Student: The target is small ribosomal subunit protein bS20 from Entomospira: MPNSRDSRKRDRQSKSVRLHNRSSKSAVRTVVKKFEYDLDEGKVSPENLRLVIKNLDTASRKGLIKKNAAARKKSRLMKRVNKLGKV
The starting minibinder is: SNKEVKKALAEILKNAEERAKKSKSDEFEEFFKEFKKLMEKAISSKSNKEMKKLIKELIELAEKESKKMPDEKKLLEIILVILEVILDDLN

The two are predicted to dock like this:
């Protein structure tokens, strides 16, 4: 039954990778949505801005989001933060 | 792109200038004089190498002066994070 055992191992590894990638994308979206909600309320913290940028950069490096998509999102977020600084 | 980076730098400078006009702090006004000088050099720079050098100087200035200006700390920390992102994007 060697193929049965190898098949189960391969299936576990493939399922684990897919679950991890889906969870990682969801975590990034959650961090971004929370930060955008804070911006809608006129709240910005330097620590949360660093966290969002770090999450976008990490997701881009891991291939979870495209480089251009990450760059556009960072640019939009920084423009919103800069406008809040005018207060 | 360098054009987008220069536009972002110009927006930061405009915001800091508006704050300087409203500030009653001599320390912030002295900071802004040096900040403006470096920012204008970065915006007019001709190469990524020169721009990176000037942005690093801006980051060092903001880090140093934020410790001395608690009323301006939030603004300077936000500026610092934005400059760090721009520097990373130029790499």
């Amino acid at each position: 039954m060697p193929n049965s055992r190898d098949s189960r191992k391969r299936d576990r590894q493939s399922k684990s990778v897919r679950l991890h990638n889906r969870s990682s994308k969801s975590a990034v979206r959650t961090v971004v949505k929370k930060f955008e909600y804070d911006l809608d309320e006129g709240k910005v913290s330097p620590e949360n801005l660093r966290l969002v940028i770090k999450n976008l950069d990490t997701a881009s490096r891991k291939g979870l989001i495209k480089k251009n998509a990450a760059a556009r999102k960072k640019s939009r977020l920084m423009k919103r933060v800069n406008k809040l600084g005018k207060v | 792109s360098n054009k987008e980076v220069k536009k972002a730098l110009a927006e930061i400078l405009k915001n800091a200038e508006e704050r300087a006009k409203k500030s009653k702090s001599d320390e912030f006004e002295e900071f802004f004089k040096e900040f403006k000088k470096l920012m204008e050099k970065a915006i007019s720079s001709k190469s990524n190498k020169e721009m990176k050098k000037l942005i690093k100087e801006l980051i060092e200035l903001a880090e140093k002066e934020s410790k001395k200006m608690p009323d301006e700390k939030k603004l300077l920390e936000i500026i610092l994070v934005i400059l760090e992102v721009i520097l990373d994007d130029l790499n």
Every structure and outcome here is computed, and none is measured.

Binder Ile82, in helix 4, grazes the target's Leu49, Met78 and Val81. Does I82V improve the predicted fit?

Tutor: No, predicted binding worsens, so the starting design remains the baseline. The variant has no reliable pose, which leaves the cause unclear.

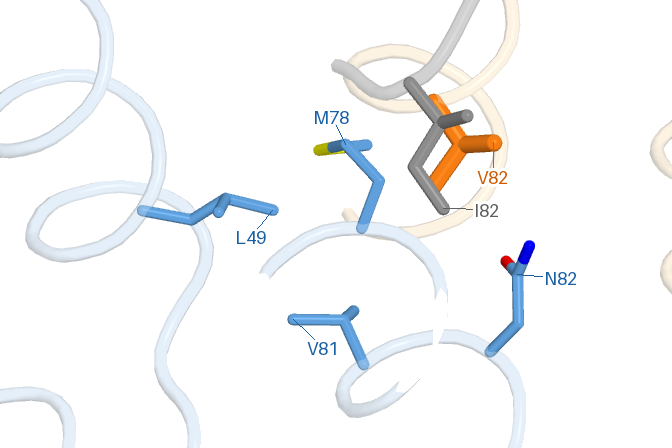
I82V near target Leu49, Met78, Val81 and Asn82, with the old side chain gray, the new orange and the target blue. These views use one predicted model apiece and draw its polar contacts as dashes; the text counts only contacts that most of the models share.

Student: Binder Asn15, in helix 1, touches target Lys86, and binder Val81 rests against target Pro46, Leu49 and Arg50. What happens with N15A plus V81I?

Tutor: Predicted binding decreases, and the pair is dropped. No convincing pose emerges, and neither substitution can be blamed individually.

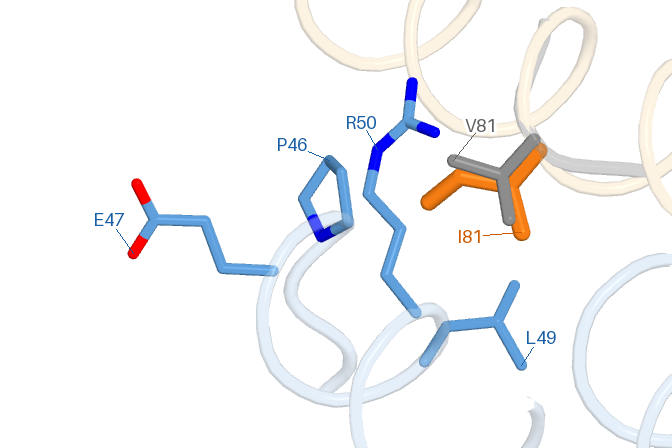
V81I laid onto the baseline pose, near target Pro46, Leu49 and Arg50.

Student: Binder Ala8, in helix 1, has no consistent target contact. Does A8V leave binding unchanged?

Tutor: No, predicted binding rises sharply, making this the baseline. Valine reaches target Ser75, Met78 and Lys79, while binder Glu4 and Glu11 gain hydrogen bonds to target Ser75 and Asn82. The larger nonpolar group probably fills a gap and seats the helix.

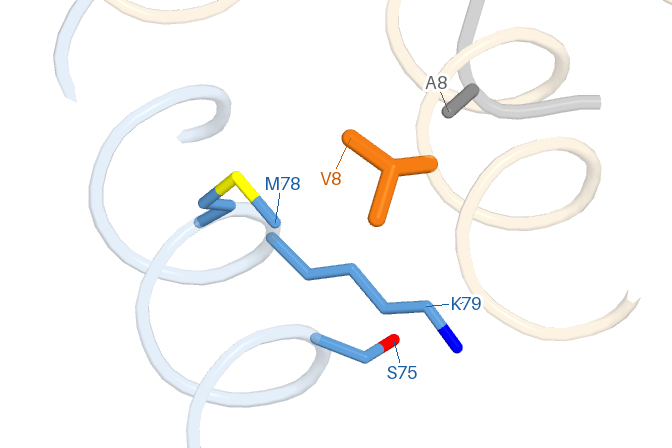
A8V with target Ser75, Met78 and Lys79.

Student: Binder Val81 now touches target Pro46 and Leu49. Is V81I alone a stronger binder than the baseline, or a weaker one?

Tutor: Stronger, as modelled, and it is kept. Isoleucine retains Pro46 but loses Leu49, so the contacts don't explain the gain.

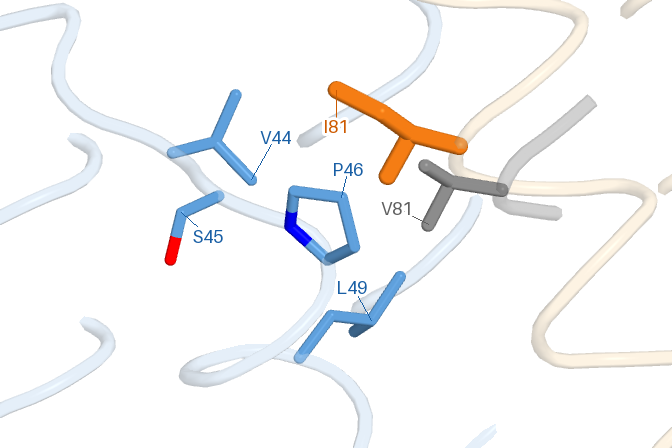
V81I with target Val44, Ser45, Pro46 and Leu49.

Student: Binder Glu4 lies against target Ala71, Arg72 and Ser75, hydrogen-bonding to the serine. Binder Asp89 forms a salt bridge with target Lys74 but sits near target Asp57. Is E4M with D89H a gain or a loss?

Tutor: A predicted gain, and both carry forward. Met4 nestles against target Lys74 and Ser75, while His89 touches Lys74 and hydrogen-bonds to Asp57. Relieving repulsion between the acids may help, though the substitutions share the credit.

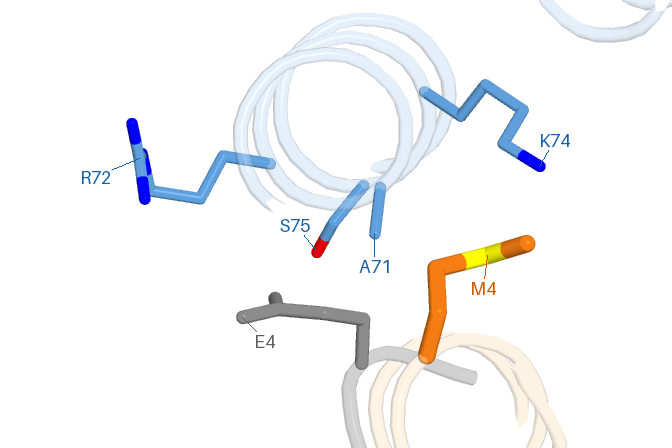
E4M with target Ala71, Arg72, Lys74 and Ser75.

Student: Binder Lys7 brushes target Ser75. Binder Glu11 touches target Lys79 and has a backbone hydrogen bond with target Asn82. Does K7D with E11S raise, lower or preserve binding?

Tutor: It raises predicted binding, and both join the baseline. Asp7 hydrogen-bonds to Ser75 and forms a salt bridge with Lys79, while Ser11 adds a hydrogen bond to Asn82. An acid plausibly suits this basic stretch, and a short hydroxyl side chain suits the amide, but their effects aren't separated.

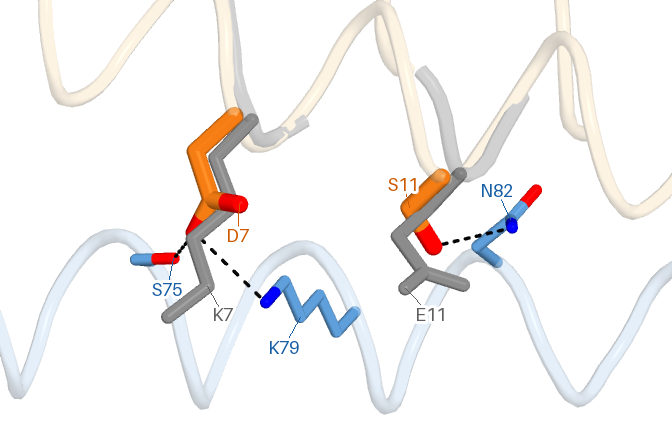
K7D and E11S with target Ser75, Lys79 and Asn82.

Student: Binder Ile12 skims target Asn82, and binder Ile82 now contacts target Val81 and Asn82. Does I12L with I82V improve complementarity?

Tutor: No, modelled binding worsens, so the baseline stands. Leu12 meets Asn82, but Val82 keeps only target Val81. Binder Ser11 and Asn15 each lose a hydrogen bond with Asn82, which may account for the decline.

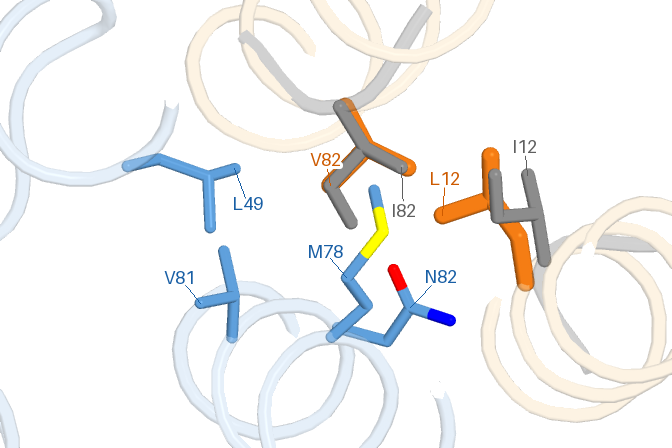
I12L and I82V with target Met78, Val81 and Asn82.

Student: Binder Asn15 hydrogen-bonds to target Asn82's side chain and backbone and touches target Lys86. Binder Asp88 forms a salt bridge with target Arg50. What if I introduce N15A and D88S?

Tutor: Predicted binding falls steeply, with no dependable pose, and neither is kept. Alanine's side chain cannot hydrogen-bond and serine has no charge, so either loss could matter.

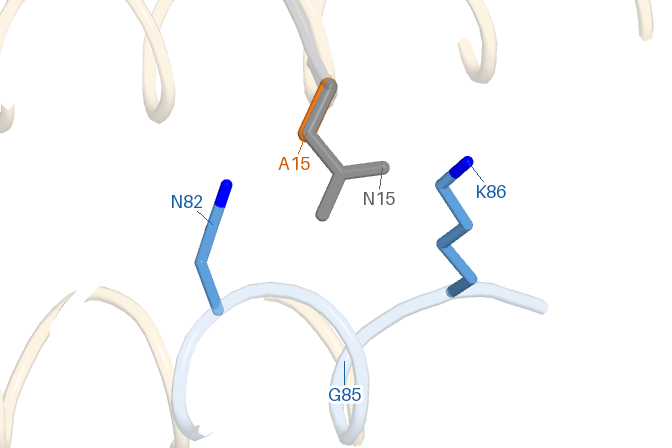
N15A laid onto the baseline pose, near target Asn82, Gly85 and Lys86.

Student: Binder Ile82 lies against target Val81 and Asn82. Does I82A leave binding as it is?

Tutor: No, computed binding drops heavily, and it is discarded. The pose shifts, Ala82 meets target Met78, and binder Ser11 and Asn15 lose backbone hydrogen bonds with target Asn82. The effect thus seems to spread to helix 1.

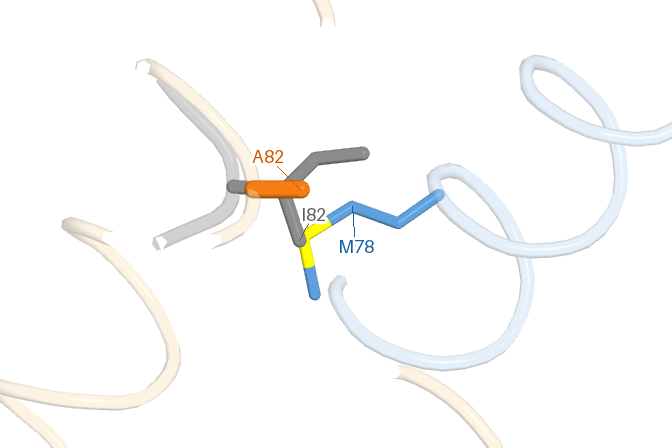
I82A near target Met78, with the old binder laid onto the new pose.

Student: Binder Val8 contacts target Ser75 and Met78, and binder Glu18 pairs with the charge of target Lys86. Is V8K with E18W stronger or weaker?

Tutor: Much weaker in the prediction, so the baseline holds. Lys8 hydrogen-bonds to Ser75 but gives up Met78, and Trp18 leans on target Lys86 and Val87. The pose moves, pulling binder Met4 off target Lys74 and Ser75. Lost nonpolar contact or added bulk could be responsible.

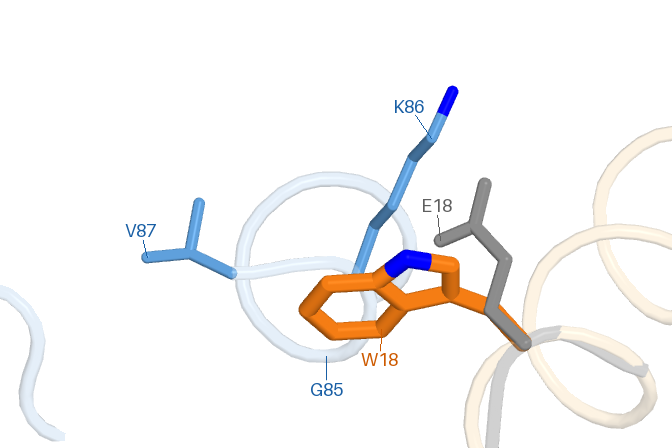
E18W near target Gly85, Lys86 and Val87, with the old binder laid onto the new pose.

Student: Binder Asp88 bridges to target Arg50, and binder His89 hydrogen-bonds to target Asp57. Would you call D88S with H89M a gain or a loss?

Tutor: Seemingly a large loss in predicted binding, so neither stays. Ser88 makes no lasting contact, and Met89 turns to target Met78. That nonpolar contact apparently cannot replace the polar pairings at the end of helix 4.

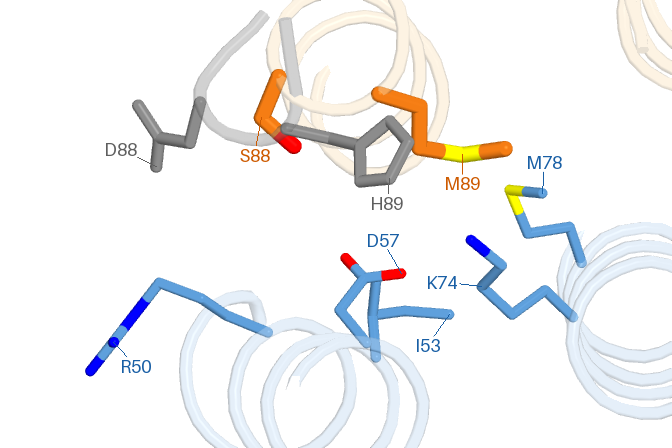
D88S and H89M with target Arg50, Asp57 and Met78.

Student: Binder Asp7 engages target Ser75 and Lys79, and binder Glu18 bridges to target Lys86. Consider D7T with E18D. Is binding raised, lowered or preserved?

Tutor: Roughly preserved, by prediction, and the baseline stays. Thr7 only grazes its partners, and the shorter Asp18 has no regular contact. These salt bridges seem dispensable, perhaps because water competes for exposed charges.

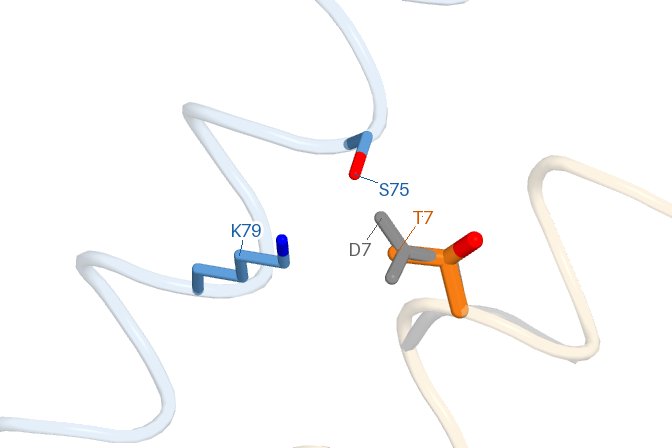
D7T with target Ser75 and Lys79.

Student: Binder Leu75 covers target Gly85, and binder Ile82 touches target Val81 and Asn82. Does L75R with I82T improve the fit?

Tutor: No, predicted binding is far worse, and both are dropped. Arg75 just skims target Gly85 and Val87, Thr82 meets target Met78, and the pose shifts, taking binder Val8 off Met78. Polar groups may suit this patch poorly, though neither substitution is isolated.

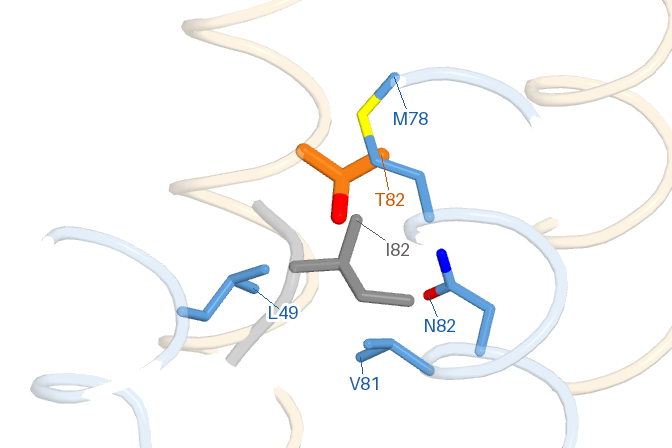
I82T with target Leu49, Met78, Val81 and Asn82.

Student: Binder Asn15 hydrogen-bonds to target Asn82 and rests against target Lys86. What does N15H do?

Tutor: Expected binding decreases greatly, no trustworthy pose remains, and asparagine stays. Histidine can hydrogen-bond too, but its ring probably cannot reproduce the amide's geometry.

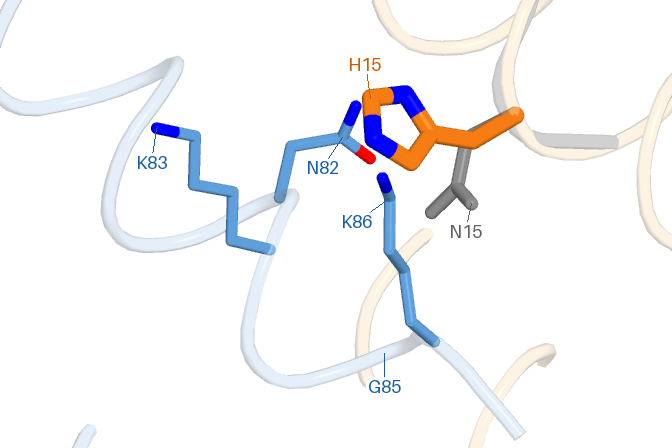
N15H laid onto the baseline pose, near target Asn82, Lys83 and Lys86.

Student: Binder His89 hydrogen-bonds to target Asp57. Does reverting it with H89D leave binding unchanged?

Tutor: No, predicted binding goes far down, so histidine remains. Aspartate regains the salt bridge with target Lys74 but again crowds Asp57 with negative charge. Complementing Asp57 appears to matter more than pairing with Lys74.

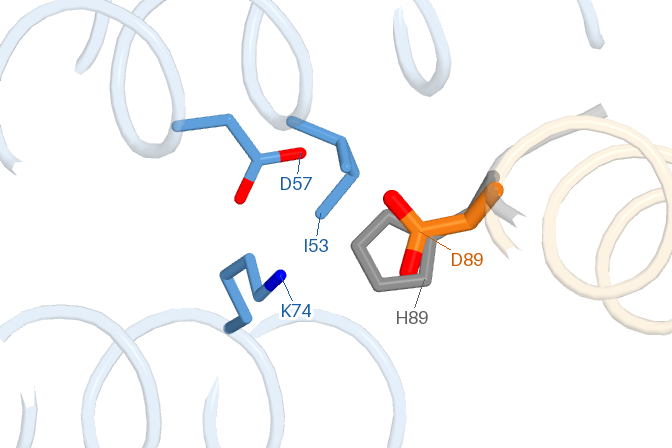
H89D with target Ile53, Asp57 and Lys74.

Student: Binder Ile82 sits against target Val81 and Asn82. Is I82G stronger or weaker than the baseline?

Tutor: Neither; it is predicted to bind about equally and isn't adopted. The pose shifts, and Gly82 scarcely reaches target Met78. The contacts don't explain why glycine is tolerated when alanine is not, so side-chain size gives no simple rule here.

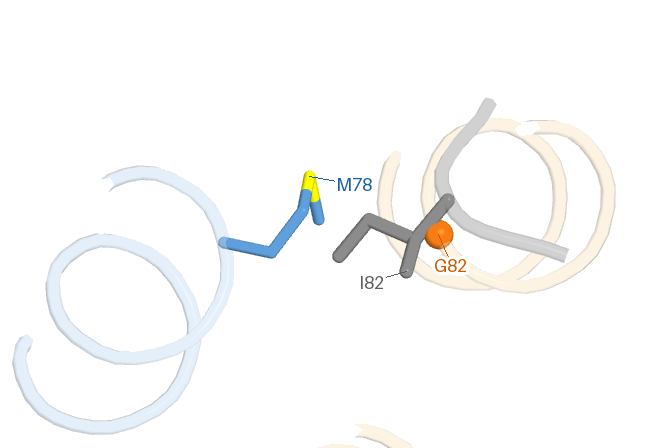
I82G near target Met78, with the old binder laid onto the new pose.

Student: Binder Asn15 bonds to target Asn82's side chain and backbone. Is N15A alone a gain or a loss?

Tutor: A large predicted loss, without a credible pose, so it is set aside. Removing the amide is enough by itself, which suggests that its hydrogen bonds anchor helix 1.

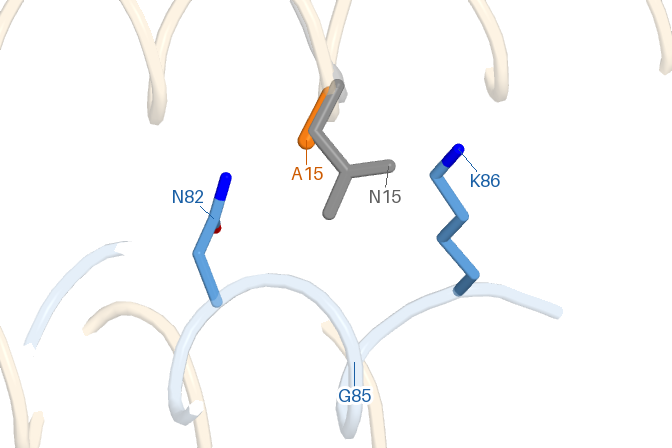
N15A alone laid onto the baseline pose, near target Asn82, Gly85 and Lys86.

Student: Which design is best overall, and what does this target want?

Tutor: The best carries E4M, K7D, A8V, E11S, V81I and D89H, and is predicted to bind far better than the start: SNKMVKDVLASILKNAEERAKKSKSDEFEEFFKEFKKLMEKAISSKSNKEMKKLIKELIELAEKESKKMPDEKKLLEIILIILEVILDHLN

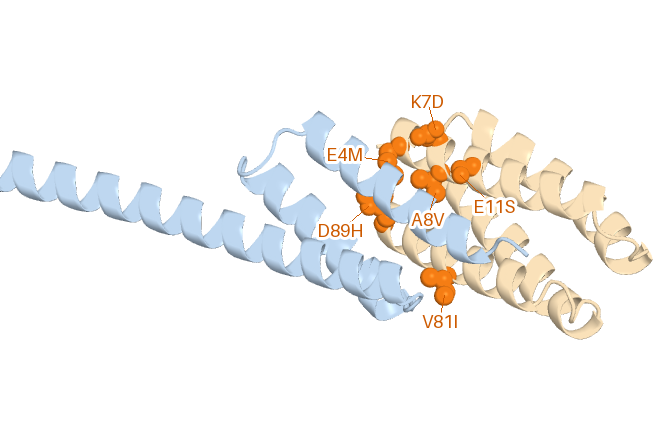
The final complex, with the target pale blue, the binder pale orange and the changed side chains as orange spheres.

Tutor: In the binder's helix 1, the predictions favor a compact nonpolar valine at 8, against target Ser75 and Met78, and asparagine at 15, bonding to target Asn82. Binder Met4 and Ser11 fit alongside, though each arrived with another substitution, and the salt bridges from 7 and 18 look optional.

In helix 4, they favor isoleucine at 81, by target Pro46, and histidine at 89, facing target Asp57. Binder Leu75, Ile78, Ile82, Val85 and Ile86 supply nonpolar contact, and Asp88 pairs with target Arg50, though only position 82 among these is varied alone.

The predictions argue against alanine or histidine at binder position 15, aspartate at 89, and alanine or valine at 82. Lysine at 8, arginine at 75 and serine at 88 are also suspect, but only on evidence from paired substitutions.